Minibinder variants against a DUF2066 domain-containing protein

The target is a DUF2066 domain-containing protein, or possibly one domain of it, from a Deltaproteobacteria bacterium.

Target sequence: MKGAKALVALLWAVLMVAPPSLAEQVLTVISEGVVESVYGFPPPSWREVTQEALKEAVVEVGRRILLEEGGDEEGMEEALQGRCIPFVIGYRVLGRREGPEGRMVRLEVRVDKKALREYLRKVGILPERTRVVYLTISGLRSYDQFQRVDQALKGGEDVERSVLWEASRGEFTWRVEMGERGDLGIILGALPVKIIRREGDRVEGQWTPQGGDGG

The site combines a helical face (Y143, F146, D150, K154), strand residues (L164 to S168, F172) and adjoining loops (L140 to S142, R169, G170). All structures and binding changes here come from a computational model of the interface, and none is measured.

Starting binder, 73 residues: MTYIKIITIKGGEERVEEIELPPDEAEKFLKWIIRLLEDKFADLVDFRIRISEDGSEIVIKIEILDDALEEEG

Predicted starting complex, target first:
């Protein structure tokens, strides 16, 4: 029990500190939420009005993501129905207004743009982000060695597609479509292949004649 | 259909063969050719294979090495 208050305070402090913005990880927007009063019912709560403003902020950031990457705006709005609040990092109230017809709030909202982008990609609104790497392996002496590399790429973790691109004696280049987190060094780790150069979208490896390092 | 162009160079002279195969058969043919050129003709030919960006065109260039060209006098 002694540490519980300190842990809660630390948790709150961590939650209030946004991670350093890597330019496009967090986006701050101004939004307004309006909820009208229904005759004969209690007025809408300020929490309810605030949630409306938060929803509008998330939708606005979603629109900006679509401008950057392309995608279906109507599909985006549908995919966000009921799912906006998890993308809110924090907010600040800039103003409130109340009248007999309803309540309005104006917020400055910090939205987790990275998480929103990942969600929109997961549900198919944004295209899958893959990268293309051209892998050249030299020093091959037989078809069996070629086949071992080809099979390793085809079965590689995070490899979406691998096709032969170019070949000459002992030197083969594959066009590899892989996820951003994919690592050719790990994929080729069971083979006697040493990565000798990485330059842009090109990776060069060499088959070691002695059967490699054992892993 | 995948279009395959095979260019054979012997003594500076070029011969061209062209075939079309369904994509899955073209892949099998390509691997068979690589096995033949890499293993069986290792000291007799050089080769270069290029595949188009969409995978529909394969160009196989085979050069018979001068050392493999022996003339009976």

The binder's helix 1 lies across the target's aromatic residues, with I34 against Y143, F146 and F172. Its strand 3 pairs with the target's strand through backbone hydrogen bonds to W165 and A167. Mutations always refer to the binder, and each variant is built on and compared with the best design so far.

1. The K31->R/L37->K change seems to hurt predicted binding badly. In helix 1 of the starting binder, K31 forms a salt bridge with target D150 while sitting near the like charge of target K154, and the backbone of L37 hydrogen-bonds to target R169. The variant cannot be placed reliably, so its contacts are unknown. A new positive charge near R169 may be unwelcome, but either mutation could be responsible. Both are dropped.

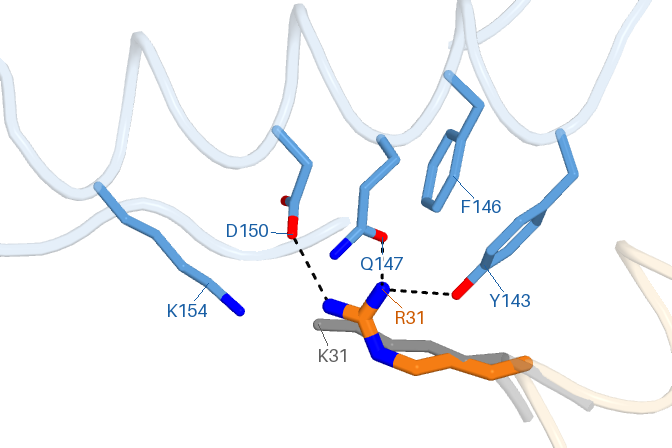
K31->R near target Y143, F146, D150 and K154, with the old side chain in gray, the new one in orange and target residues in blue. Each close-up shows one of several predicted models, with close polar atoms joined by dashes; the text goes by what most predictions agree on, which may be fewer bonds.

2. Under F47->Y/I51->V, predicted affinity for the target goes up. Both positions lie in strand 3. Y47 rests on target A167, S168 and R169 as phenylalanine did, and adds a hydrogen bond to the S168 backbone. The smaller V51 still lies against target L164 and W165 and pairs with the W165 backbone. Elsewhere, binder E27 gains a salt bridge with target K154, while binder E38 leaves target S142 and trades its R169 salt bridge for packing. The tyrosine hydroxyl plausibly helps, though neither mutation is tested alone. This becomes the best design so far.

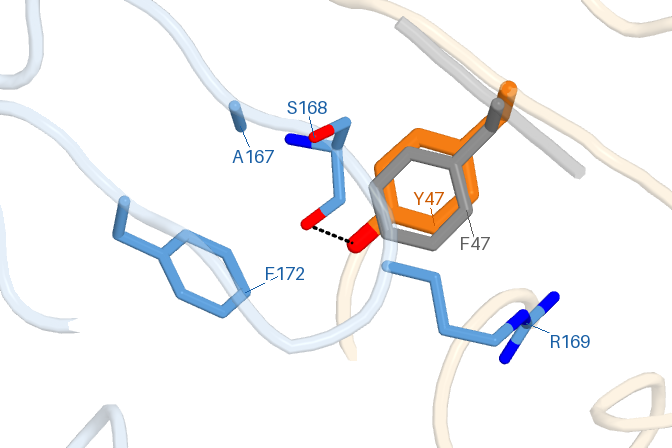
F47->Y with target A167, S168, R169 and F172.

3. Binding-wise, the K5->R variant is predicted to be about unchanged. Position 5 is in strand 1, where neither side chain keeps a lasting contact with the target, so exchanging one positive residue for another probably matters little. K5 stays.

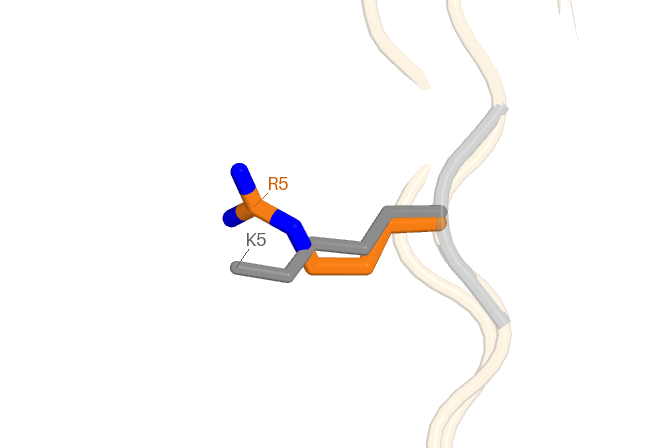
K5->R, with no target residue near enough to be drawn.

4. The binder is changed by E27->D/L37->P. What follows for modelled binding is severe impairment. In helix 1, the shorter D27 loses the salt bridge to target K154, and P37 only grazes target R169, giving up the backbone hydrogen bond. The binder shifts, and its E38 loses contact with target R169, G170 and F172. Proline lacks an amide hydrogen and may distort the helix, although the aspartate could also contribute. Neither is kept.

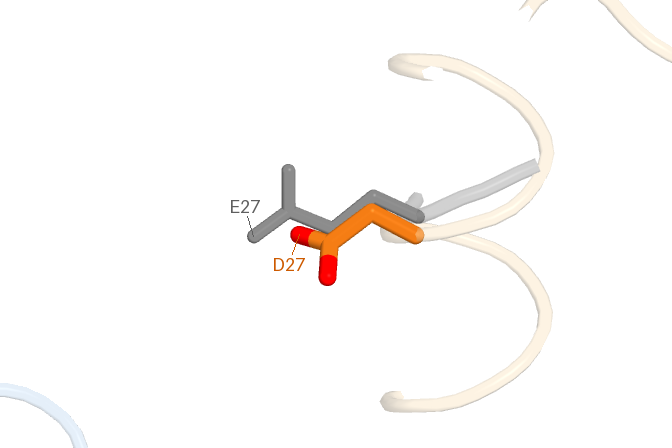
E27->D, with the old binder superposed on the new pose and no target residue close enough to show.

5. The K31->A/F41->Y change seems to do little to predicted binding. A31 gives up the salt bridge with target D150 and most of the contact with Y143, but also removes a positive charge beside target K154. In the loop after helix 1, Y41 loses the backbone hydrogen bond to target R169, while binder E38 regains its salt bridge there. These effects may cancel, and the lysine's salt bridge appears dispensable. The best design so far stands.

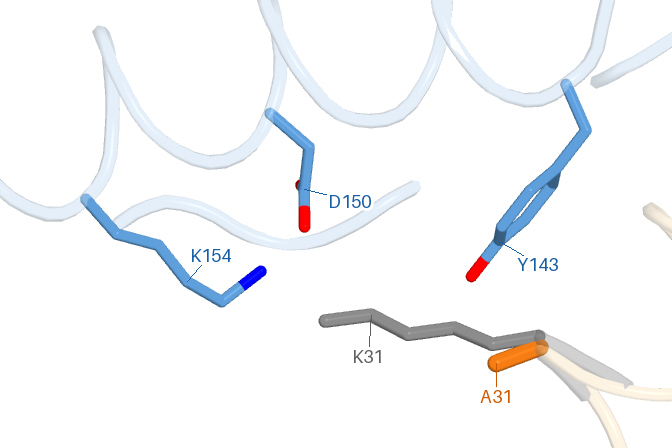
K31->A with target Y143, D150 and K154.

6. Under L30->R/V51->F, computed affinity falls steeply. L30 in helix 1 and V51 in strand 3 both lean on target L164, and the variant has no trustworthy placement. Arginine may put a charge into this nonpolar patch, or phenylalanine may crowd the paired strands. The two effects cannot be separated, and both mutations are discarded.

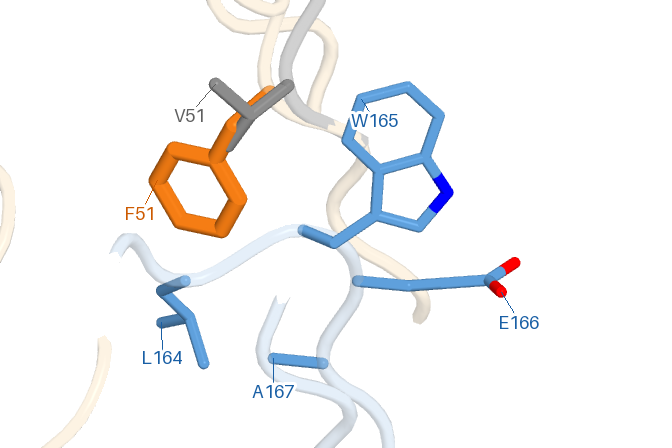
V51->F with target L164, W165, E166 and A167.

7. Binding-wise, the L30->F/R35->K variant is predicted to be heavily impaired. Both helix 1 positions keep their partners, F30 on target L164 and K35 on target Y143, and binder E38 regains its salt bridge with target R169. The contacts do not explain the loss. L30 and R35 stay.

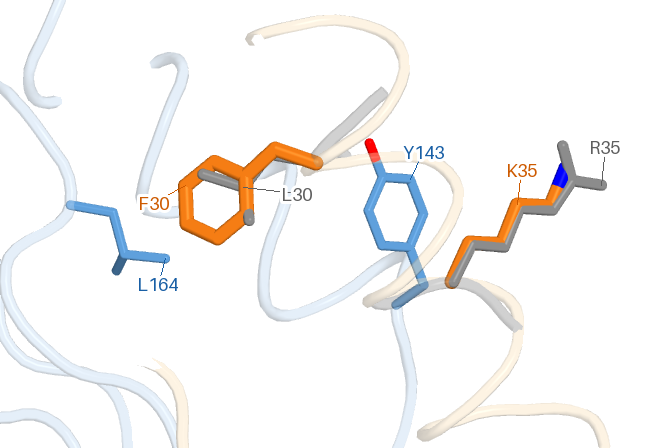
R35->K and L30->F with target Y143 and L164.

8. The binder is changed by L37->V/R48->K. The modelled result is no net effect on binding. The binder moves on the target, but V37 retains the hydrogen bond to target R169, which uses the backbone and need not depend on leucine. In strand 3, R48 only brushes target A167 and S168, and K48 is similarly peripheral. Neither mutation is carried forward.

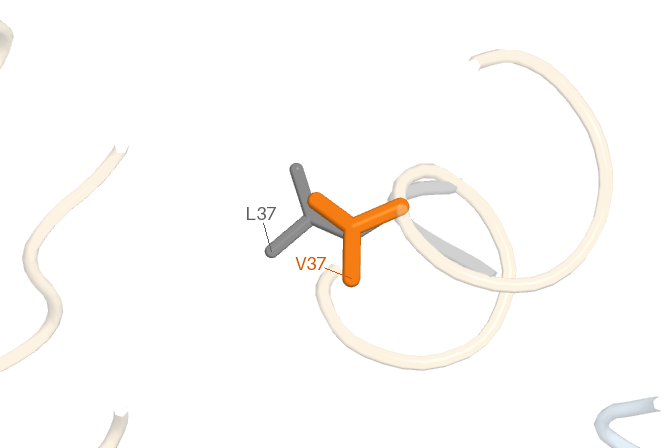
L37->V, with the old binder overlaid on the new pose and no target residue within drawing range.

9. The I34->Y/L37->Q change seems to hurt greatly in the prediction. I34 nestles among target Y143, F146 and F172, while L37 supplies its backbone bond to target R169. The variant's position on the target is uncertain. Tyrosine may be too large for the aromatic cluster, or glutamine too polar for its place in helix 1. Both are rejected.

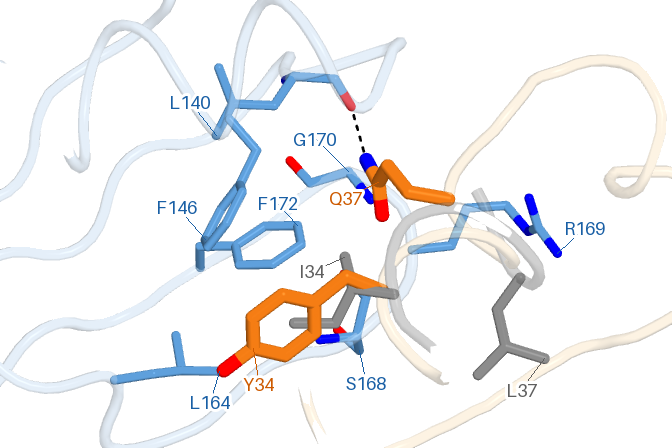
I34->Y and L37->Q with target residues including F146, L164, R169 and F172.

10. Under R35->V/V51->I, expected affinity drops sharply. V35 still touches target Y143. I51, the starting residue restored, keeps its contact with target L164 and its backbone bond to W165, but no longer packs against W165. Binder E38 gains a salt bridge and a backbone hydrogen bond with target R169. The lost packing may matter, as may valine's poor helix propensity at 35, but the contacts hardly account for so large a fall. R35 and V51 remain.

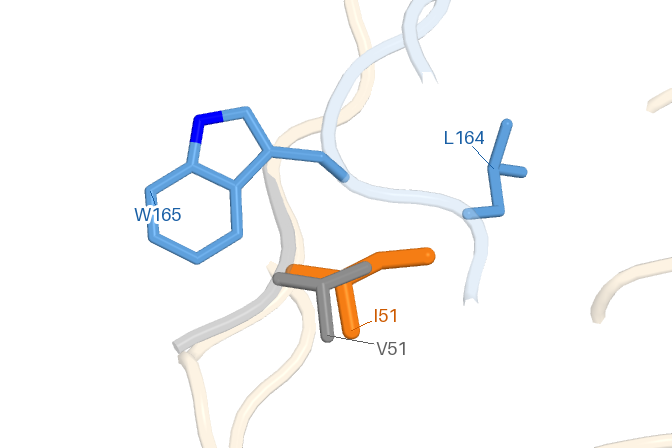
V51->I with target L164 and W165.

11. Binding-wise, the A42->V variant is modelled as essentially unchanged. This loop residue loses its backbone hydrogen bond to target R169 and keeps only a glancing contact. Neighboring binder backbone groups also hold R169, which may make this bond expendable. A42 stays.

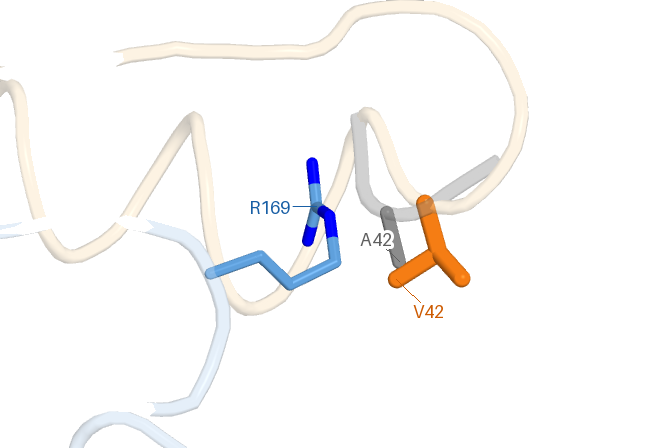
A42->V beside target R169.

12. The binder is changed by E27->V/E38->D. What follows for predicted binding is major impairment. In helix 1, E27 pairs with target K154, while E38 lies against target R169 and F172 and hydrogen-bonds to the G170 backbone. No dependable pose emerges for the variant. Valine cannot form the salt bridge and aspartate may fall short of G170, but their shares of the loss are unknown. Both are dropped.

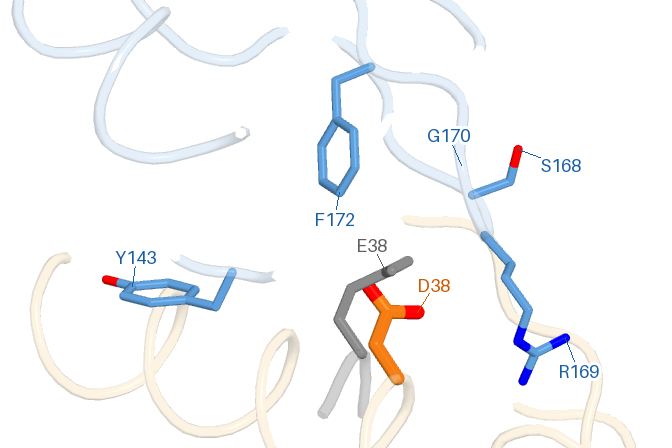
E38->D with target Y143, R169, G170 and F172.

13. The K31->Y change seems to help predicted binding. Lysine touched target Y143 and paired with D150, at the cost of sitting near K154. Tyrosine instead packs against target F146 and D150 and hydrogen-bonds to both D150 and K154. Binder E38 also recovers its salt bridge with target R169. A hydroxyl can donate and accept hydrogen bonds, which likely suits these opposite charges. Since alanine, alongside F41->Y, gave no gain, the new interactions probably matter beyond simply removing the charge. This is now the best design so far.

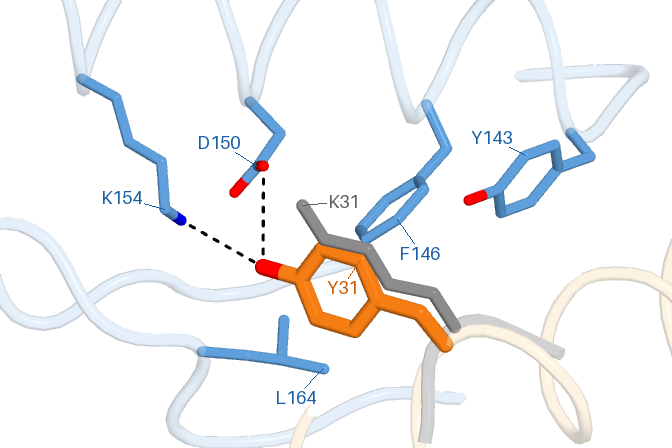
K31->Y with target Y143, F146, D150, K154 and L164.

14. Under E27->Y, computed affinity goes far down. E27 by now makes only slight contact with target K154, yet the variant cannot be positioned with confidence. That contact does not explain the result. Every replacement tried here removes or shortens the acidic side chain and accompanies a large loss, so glutamate's charge and reach may both matter, though only tyrosine is tested alone. E27 stays.

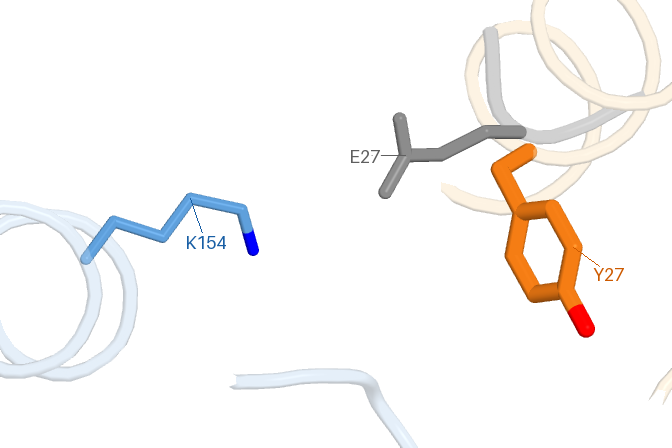
E27->Y near target K154, with the variant superposed on the earlier design's pose.

15. Binding-wise, the E38->M/R48->K variant is predicted to hold about level. M38 gives up the salt bridge to target R169 and the hydrogen bond to G170, and instead packs against target L140, R141, S142, Y143, F146 and F172. K48 remains peripheral. Binder D46 takes up a salt bridge with R169 and binder Y47 reaches F172, while binder L37 and F41 lose their backbone bonds to R169 and L30 leaves target L164. Nonpolar packing appears to offset the lost bonds. Neither mutation is adopted.

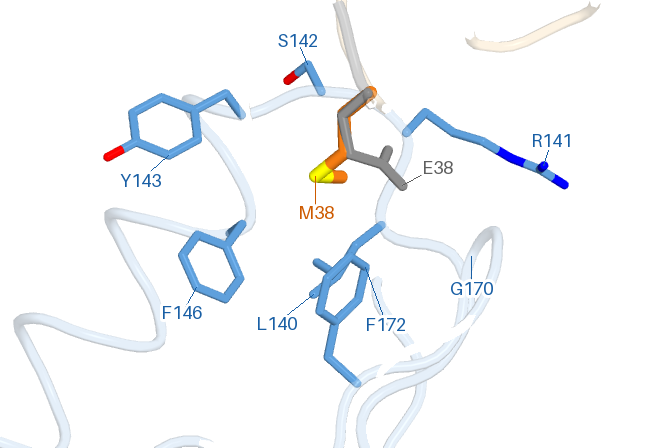
E38->M with target residues including L140, Y143, F146 and F172.

16. The binder is changed by E38->G. What follows for modelled binding is impairment. Glycine loses the contacts with target R169, G170 and F172 and merely skims R141. The binder shifts, its I34 leaves target Y143, and its L37 and F41 lose their bonds to R169. Binder D46 again pairs with R169, but glycine offers none of methionine's packing and may loosen the helix, which could explain the difference. E38 stays.

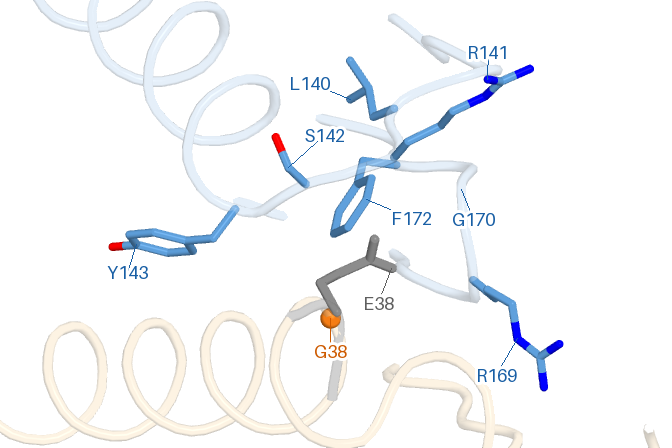
E38->G with target residues including R141, R169, G170 and F172.

The best design overall is variant 13, carrying K31->Y/F47->Y/I51->V. It has a confidently modelled interface and is predicted to bind far better than the starting binder.

Final sequence: MTYIKIITIKGGEERVEEIELPPDEAEKFLYWIIRLLEDKFADLVDYRIRVSEDGSEIVIKIEILDDALEEEG

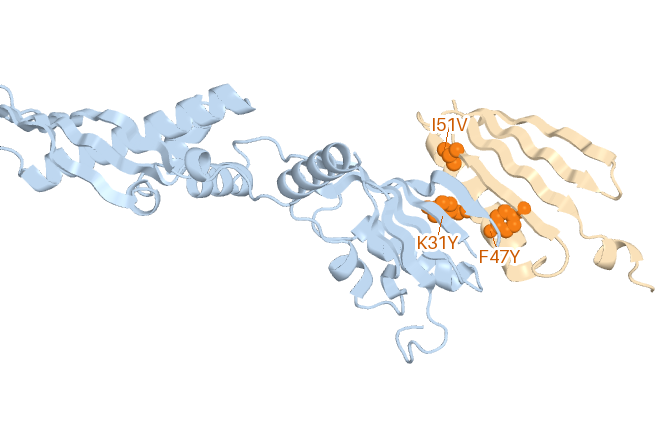
The final complex, with the target in pale blue, the binder in pale orange and side chains that differ from the start as orange spheres.

For this target, the predictions favor a helix over the aromatic patch and a strand paired with target W165 and A167. On the binder's helix, they favor tyrosine at 31 to bridge target D150 and K154, and glutamate at 27. Position 38 appears to need a long side chain, either glutamate for target R169 and G170 or methionine for the nearby nonpolar surface. Binder L30, I34 and R35 are best retained, covering target L164, Y143, F146 and F172, although the evidence comes from paired mutations.

On the binder's strand, Y47 and V51 are favored together, with I49 against target A167 and R50 paired with target E166. Binder backbone groups from 37 to 45 hold target R169, and modest changes at 41, 42 and 48 appear tolerated. The predictions argue against tyrosine at 27 and glycine at 38 and, less directly, against aspartate at 38, proline or polar residues at 37, and bulkier side chains at 30, 34 and 51.